User: The target is a Hedgehog/Intein (Hint) domain-containing protein from Hymenobacter.

Target sequence: MKHPTRFRQWHKHGTKGQMISDLKVGDTIATANGQQAVTLPDLKSTAFKQVHCLMLASGTQDMTGQEIYETDVVQVFWQPGATGPSYFAYVFFDPARGFVLRNAQDVPLAAVPYKRIWANFYAEPHWRRQFEHHARFIEDHWA

Starting minibinder: SILDQLPPELQELLKNVPPEQAKQMVFFTLNAMEFERRRARLRGGSPEEQEAAAQRGAAAVKEQFKAFLAQ

Predicted starting complex, target first:
């Protein structure tokens, strides 16, 4: 068995929150019904992840060496040096294709060389509004 | 084909680019245009302003691609 699937959780506290990092399959998280160990099937469930604000680690780093997670907003450049026109997309996990950068067209995350983490849907919710139709399920579960 | 979704000037620019690179350039352009459209919409822009923003994004991308391809 390779290393366990890694993830992080956003734990909302009033209008603020805390990113709980370095979680892996088998670790426990807090839920509305107490504590619960997270299984691999749980992490394959979009509904479960959205209910508990879980974000899969992509295994891909941005241009500054920071690991990219599901629901991150990523700025994409055509050329090195983070200059010139760019666009923003969010990271989506598609069970059939893996991690993609989603906007009008999906682009495989690992195939994009010049990118940087800009925001996260949970930590910077105003960025989620840029992509609201793609993030609606997450928003509904936080209401 | 996928080029048909771009403004005509970009279609001309990309028609002789190798197919895999052309696909990447098309996707980059479409994503840039869509993001600008949405940003204009969230700032209260009309459908016309949204499309104008998308076209300004495409023009900036076109100039970047022209420079990239000339190297």
């Amino acid at each position: 068995m390779k290393h366990p699937t890694r993830f992080r959780q956003w734990h909302k506290h009033g209008t603020k929150g805390q990113m709980i990092s370095d979680l892996k399959v088998g670790d426990t998280i807090a839920t509305a019904n107490g504590q619960q160990a997270v299984t691999l099937p749980d992490l394959k469930s979009t509904a479960f992840k959205q209910v508990h604000c879980l974000m899969l680690a992509s295994g891909t780093q941005d241009m500054t060496g920071q690991e990219i997670y599901e629901t991150d907003v990523v700025q994409v450049f055509w050329q090195p040096g983070a200059t010139g026109p760019s666009y923003f997309a969010y990271v989506f996990f598609d069970p059939a294709r893996g991690f993609v950068l989603r906007n009008a067209q999906d682009v495989p995350l690992a195939a994009v060389p010049y990118k940087r983490i800009w925001a996260n849907f949970y930590a910077e919710p105003h960025w989620r509004r840029q992509f609201e139709h793609h993030a609606r399920f997450i928003e509904d579960h936080w209401a | 084909s996928i080029l048909d979704q771009l403004p005509p000037e970009l279609q001309e620019l990309l028609k002789n680019v190798p197919p895999e690179q052309a696909k990447q350039m098309v996707f980059f352009t479409l994503n840039a245009m869509e993001f600008e459209r949405r940003r204009a919409r969230l700032r209260g822009g009309s459908p016309e302003e949204q499309e104008a923003a998308a076209q300004r994004g495409a023009a900036a991308v076109k100039e970047q691609f022209k420079a990239f391809l000339a190297q």

Advisor: Every structure and binding outcome discussed here is a computational prediction, not a measurement.

User: What happens with Asn31Ile and Arg38Phe in the binder's second helix?

Advisor: Asn31 hydrogen-bonds to the target's Tyr87 and the backbone at Asn103, Ala104 and Gln105, while Arg38 bonds to its His133. Predicted binding is greatly reduced, and no reliable complex emerges. Neither hydrophobic side chain can form hydrogen bonds, a likely cause, though the two effects cannot be separated.

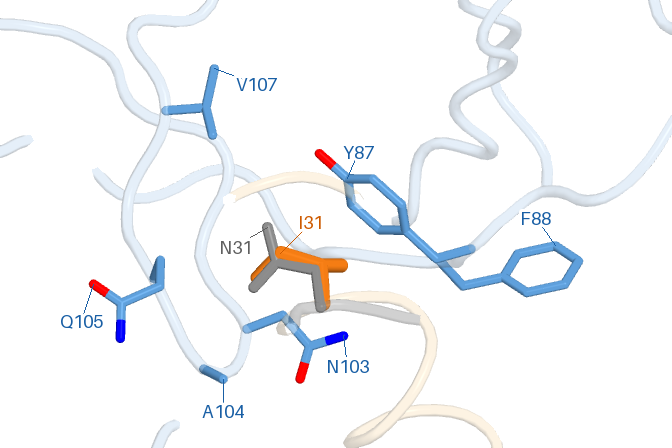
Asn31Ile overlaid on the earlier pose near target Tyr87 and Gln105, with the old side chain gray, the new one orange and target residues blue. Each close-up shows one of several predicted models, with close polar atoms joined by dashes; the description keeps to bonds found in a majority of the models.

User: How about Phe27Glu with Arg41Glu?

Advisor: Both are in helix 2, where Phe27 rests against the target's Gln105 and Val107 and Arg41 has no lasting target contact. The pair brings a predicted gain and becomes the best design so far. Glu27 keeps the same partners, and Glu41 grazes target His133. The added negative charge or smaller side chain at 27 may suit this surface, but neither mutation can take sole credit.

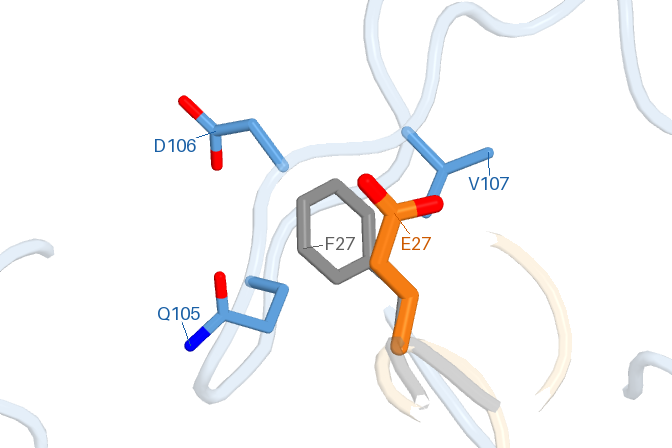
Phe27Glu beside target Gln105 and Val107.

User: Building on that, what do Phe28Gln and Thr29Ala do?

Advisor: Phe28, in helix 2, nestles among the target's Val76, Phe77, Trp78, Pro85, Ser86 and Tyr87, while Thr29 makes no regular contact. The predicted loss is large, leaving the binder without a dependable placement. Putting a polar amide in that mostly hydrophobic patch is the likelier cause.

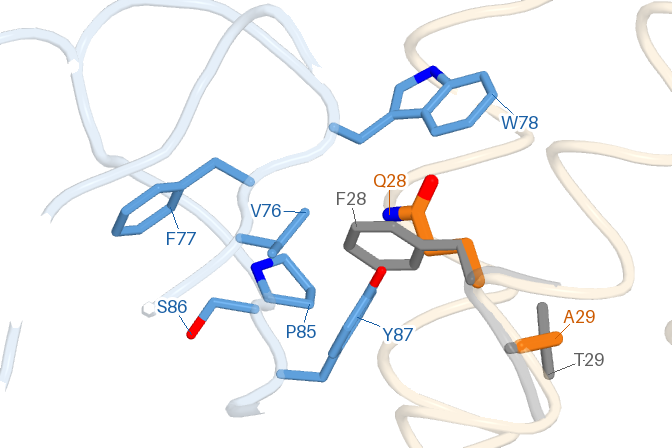
Phe28Gln and Thr29Ala overlaid on the earlier pose near target Phe77, Trp78 and Tyr87.

User: And Phe28Gln alone?

Advisor: This removes the same ring from the patch around target Trp78 but keeps Thr29. Predicted binding again drops sharply, with no credible complex. This mutation is therefore sufficient, probably because glutamine cannot replace the ring's broad nonpolar surface.

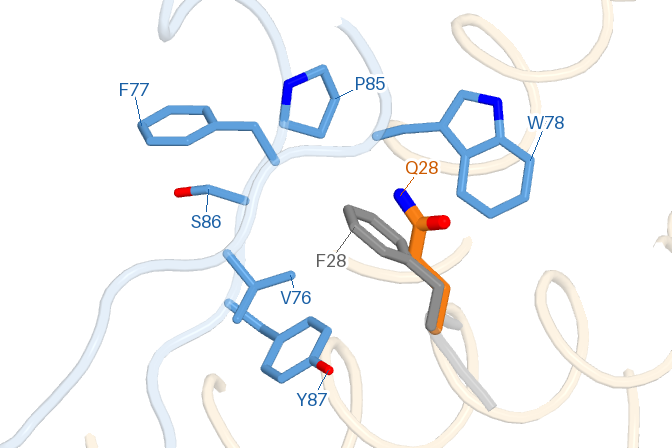
Phe28Gln overlaid on the earlier pose near target Val76, Trp78 and Tyr87.

User: What if Ala67Lys accompanies Phe28Gln?

Advisor: Ala67 lies in the binder's third helix, with no stable target contact, unlike the closely packed Phe28. The combination is expected to hurt badly. The binder's position stays uncertain, so the lysine does not appear to compensate for the missing ring.

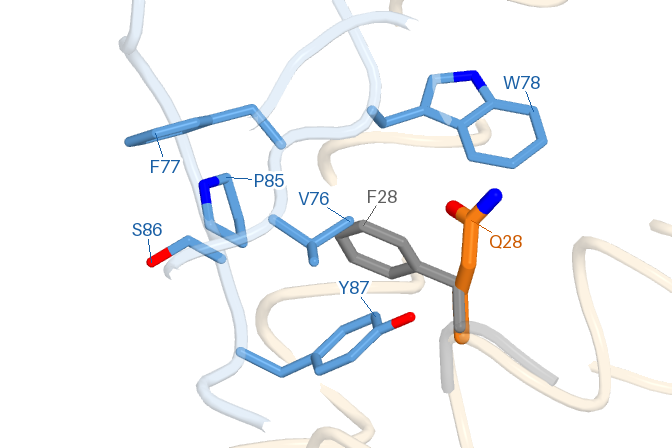
Phe28Gln overlaid on the earlier pose by target Phe77 and Trp78.

User: What about Arg39His and Gln64Ile?

Advisor: Arg39, in helix 2, only brushes the target's Gln130, and Gln64, in helix 3, lies against its Trp78 and Pro85. The result is a large predicted loss. His39 still brushes Gln130, Ile64 keeps the old partners and adds target Gln79, and binder Val61 meets Pro85. These contacts do not explain the loss.

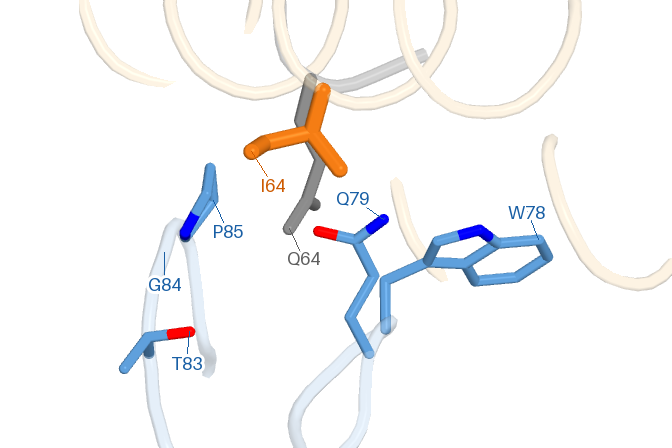
Gln64Ile near target Trp78, Gln79 and Pro85.

User: Does Ala32Gly matter?

Advisor: Ala32, in helix 2, lightly touches the target's Ser86 and Tyr87. Predicted binding is essentially unchanged, so alanine stays. Glycine retains only a faint contact with Tyr87, suggesting that the methyl group contributes little.

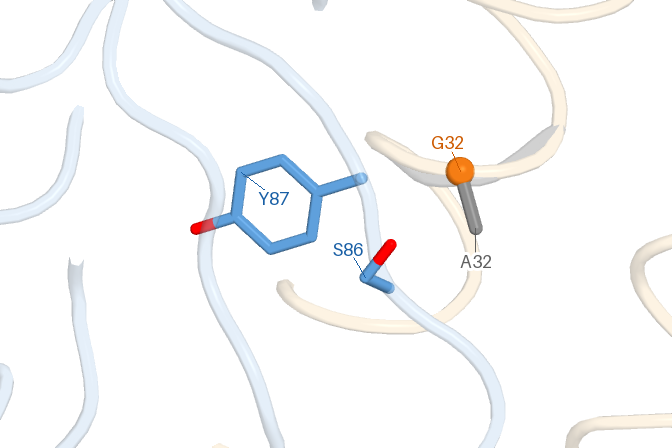
Ala32Gly beside target Ser86 and Tyr87.

User: How does Glu34Tyr fare?

Advisor: Glu34, in helix 2, leans on the target's Ala104. The variant brings no clear predicted gain or loss and is not kept. Tyrosine touches Ala104 and target His134, while binder Phe35 and Arg38 gain hydrogen bonds to target Gln130 and Arg129, respectively. Extra contacts need not mean tighter predicted binding.

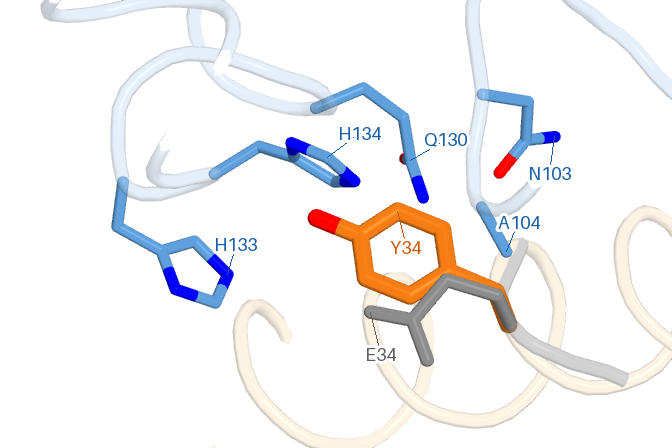
Glu34Tyr near target Ala104 and His134.

User: And Glu41His?

Advisor: Glu41 just skims the target's His133. Predicted binding stays about level, and glutamate remains. His41 has no persistent contact. Binder Glu34 gains a hydrogen bond to His133 and Phe35 one to target Gln130, while Asn31 loses its bond to target Tyr87. A negative charge at 41 seems dispensable.

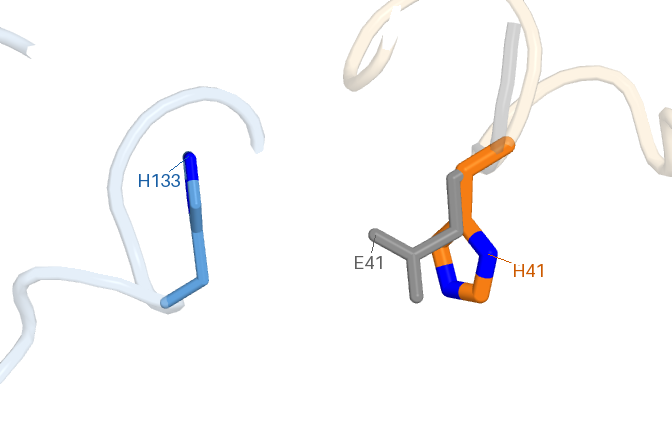
Glu41His beside target His133.

User: What comes of Phe28Pro with Asn31Phe?

Advisor: Phe28 occupies the patch by target Trp78, and Asn31 bonds to target Tyr87 and the loop from Asn103 to Gln105. Predicted binding is severely reduced, and no trustworthy arrangement is found. Proline removes the ring and may distort the helix, while phenylalanine replaces a hydrogen-bonding amide with bulk. Either could be responsible.

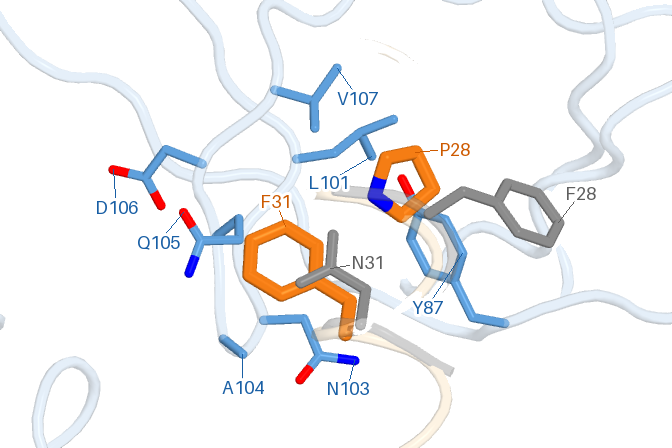
Asn31Phe and Phe28Pro overlaid on the earlier pose near target Tyr87, Asn103 and Gln105.

User: What does Glu27Tyr do?

Advisor: Glu27 sits against the target's Gln105 and Val107. This mutation is expected to hurt greatly. Tyrosine touches the same residues, so contacts alone give no explanation. Since the earlier gain also involved replacing an aromatic ring here, the position may prefer a smaller or acidic side chain, perhaps because it borders a partly polar surface.

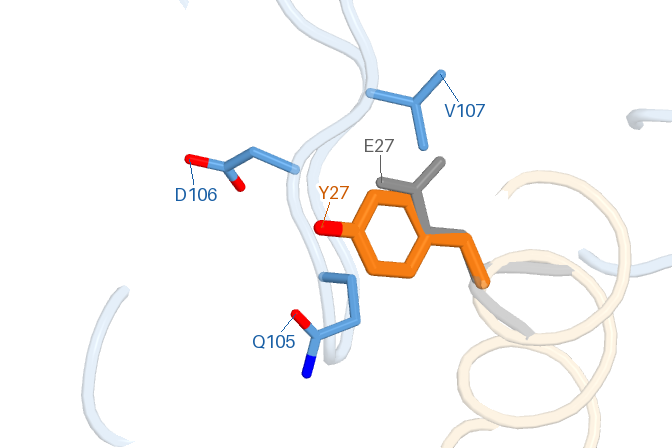
Glu27Tyr near target Gln105, Asp106 and Val107.

User: How about Leu42Phe and Phe65Val?

Advisor: Leu42, in helix 2, contacts the target's Gln130, and Phe65, in helix 3, presses on its Trp78. Predicted binding is reduced. Phe42 adds target Arg129, but Val65 hardly reaches Trp78. Binder Val61 moves against Trp78, while Gln24 loses it and Glu27 leaves target Gln105 and Val107. Thinner packing around Trp78 is a plausible cause, though Phe42 may contribute.

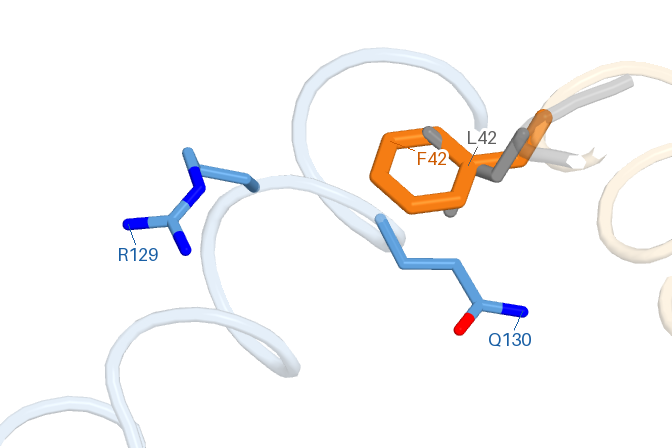
Leu42Phe beside target Arg129 and Gln130.

User: What happens with Phe35Pro and Glu41Gln?

Advisor: Phe35, in helix 2, fits among the target's Phe88, Trp127, Gln130 and Phe131, while Glu41 grazes His133. The pair gives a predicted loss. Neither new residue holds a target contact, and binder Leu42 and Ala60 lose target Gln130 and Pro85, respectively. Proline is the likelier cause, since it vacates an aromatic cluster and may bend the helix.

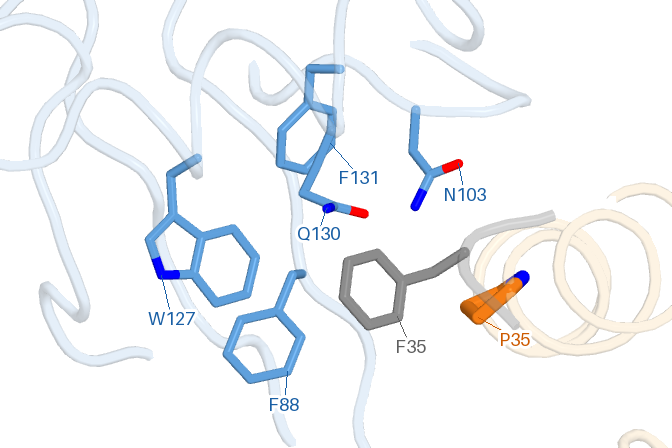
Phe35Pro near target Phe88, Trp127 and Phe131.

User: And Phe28Met with Glu34Tyr?

Advisor: Phe28 lies in the patch spanning target Val76 to Trp78 and Tyr87, and Glu34 touches target Ala104. A steep predicted loss follows, with no convincing complex. Glu34Tyr was neutral alone, which points to methionine. A flexible hydrophobic chain may be a poor substitute for a flat ring.

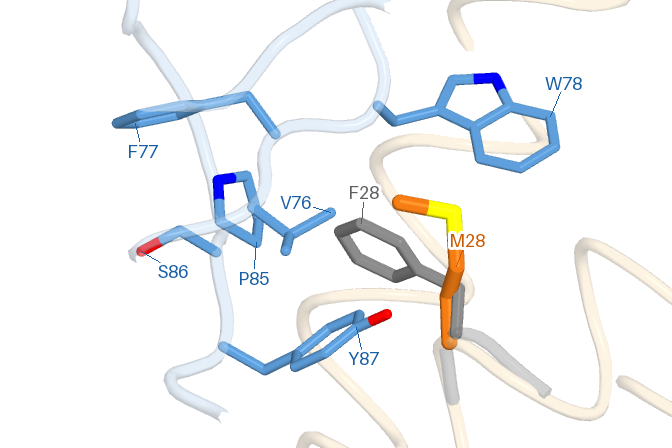
Phe28Met overlaid on the earlier pose near target Val76, Trp78 and Tyr87.

User: What about Phe35Trp?

Advisor: Phe35 contacts the target's Phe88, Trp127, Gln130 and Phe131. Predicted binding is improved, making this the best design so far. Trp35 packs against target Tyr87, Phe88 and Trp127, so its larger ring probably fills this aromatic site better. Binder Glu34 also reaches target His134, Val61 replaces Ala60 against target Pro85, and Asn31 loses its backbone bond to target Asn103.

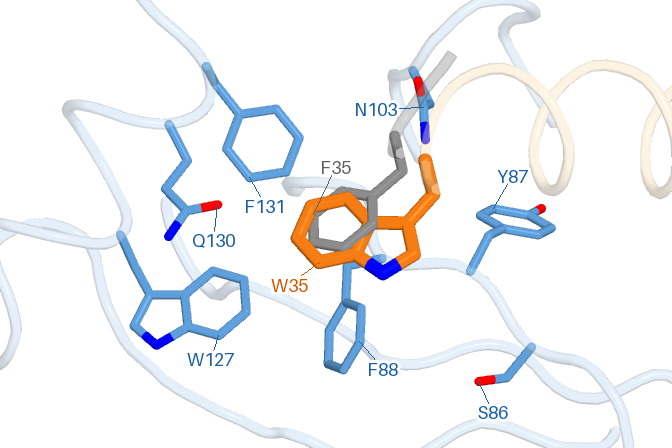
Phe35Trp among target Tyr87, Phe88 and Trp127.

User: With Trp35 in place, what do Phe28Ile and Arg38Glu do?

Advisor: Phe28 still fills the patch by target Trp78, and Arg38 now hydrogen-bonds to target His134 and the backbone of Gln130. Together the mutations are expected to hurt severely, and the modelled placement is unreliable. Isoleucine lacks the ring's shape, and glutamate reverses the charge and cannot donate arginine's hydrogen bonds. Both may matter.

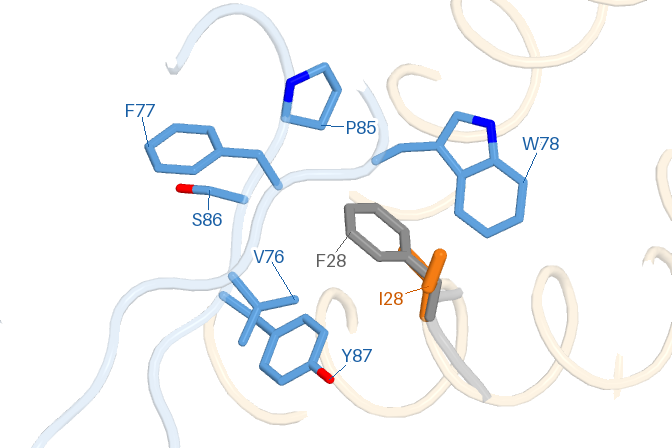
Phe28Ile overlaid on the earlier pose near target Phe77, Trp78 and Tyr87.

User: How does Phe68Thr compare?

Advisor: Phe68, in helix 3, rests on the target's Trp78. Predicted binding is much the same, and phenylalanine stays. Thr68 hydrogen-bonds to Trp78 and binder Gln64 to target Gln79, while Glu27 loses target Gln105 and Glu34 loses His134. The new bonds may offset the lost packing.

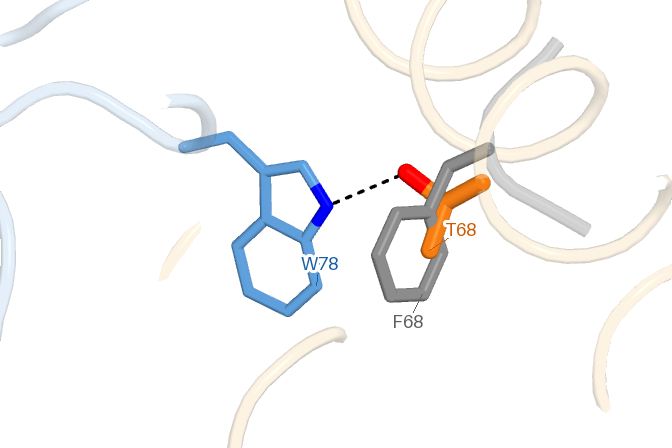
Phe68Thr beside target Trp78.

User: And Phe68Met?

Advisor: This replaces the same ring on target Trp78. Here predicted binding is reduced. Met68 still touches Trp78, while binder Glu34 loses target His134. Methionine may fall short because it offers neither aromatic packing nor threonine's hydrogen bond.

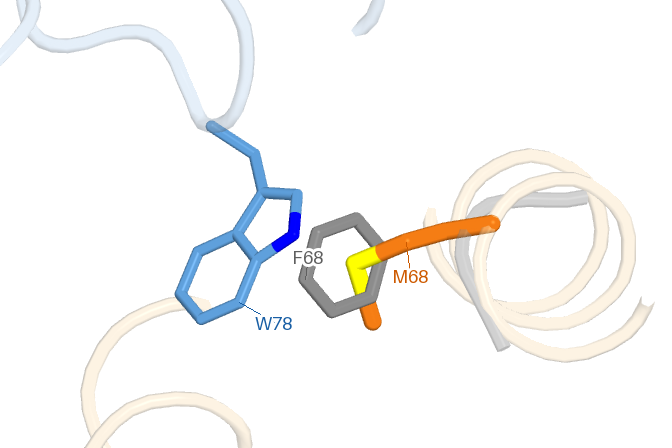
Phe68Met beside target Trp78.

User: What do Glu34Ser and Arg39Gln do?

Advisor: Glu34 lies against the target's Ala104 and His134, and Arg39 has no regular contact in this design. The pair is expected to help and is kept. Ser34 hydrogen-bonds to target Asn103, and Gln39 to target Gln130. Binder Arg38 gains a salt bridge to target Glu132 and a bond to Arg129's backbone, and Trp35 adds Gln130, though Phe28 loses target Pro85. This richer polar network may explain the gain, but neither mutation is isolated.

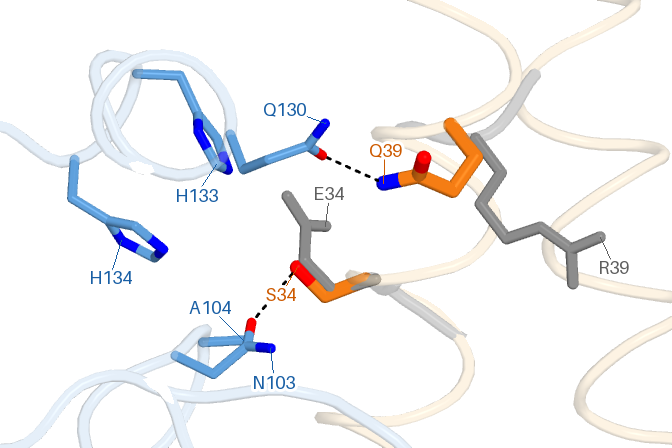
Glu34Ser and Arg39Gln near target Asn103 and Gln130.

User: Which design is best overall, and what does this target want?

Advisor: That last variant is best, carrying Phe27Glu, Glu34Ser, Phe35Trp, Arg39Gln and Arg41Glu. Its predicted binding is greatly improved over the start, and its interface is modelled with confidence.

Final sequence: SILDQLPPELQELLKNVPPEQAKQMVEFTLNAMSWERRQAELRGGSPEEQEAAAQRGAAAVKEQFKAFLAQ

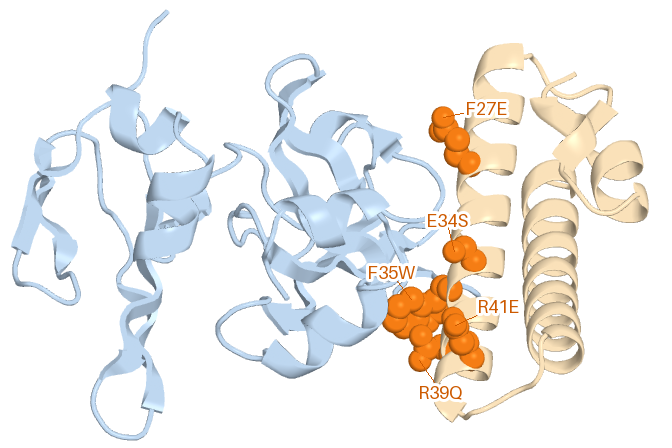
The final complex, with the target pale blue, the binder pale orange and side chains that differ from the start as orange spheres.

The predictions favor two aromatic anchors on the binder's second helix: Phe28 against target Val76, Phe77, Trp78 and Tyr87, and Trp35 against target Tyr87, Phe88, Trp127 and Phe131. Binder Gln24, Met25, Gln64, Phe65 and Phe68 surround target Trp78, and position 68 tolerates hydrogen-bonding threonine better than methionine.

Around these anchors, the predictions favor polar side chains: Glu27 by target Val107, Asn31 bonding to Tyr87 and the Ala104–Gln105 backbone, Ser34 to Asn103, Arg38 to Glu132 and the nearby backbone, and Gln39 to Gln130. Evidence for 31, 38 and 39, and for serine at 34, comes only from paired mutations. Positions 32 and 41 appear more forgiving.

The clearest things to avoid are losing the ring at 28 and placing tyrosine at 27. Variants with proline in helix 2, hydrophobic residues at 31, a replaced Arg38, valine at 65, or His39 with Ile64 also show predicted losses, though each involves a pair of mutations.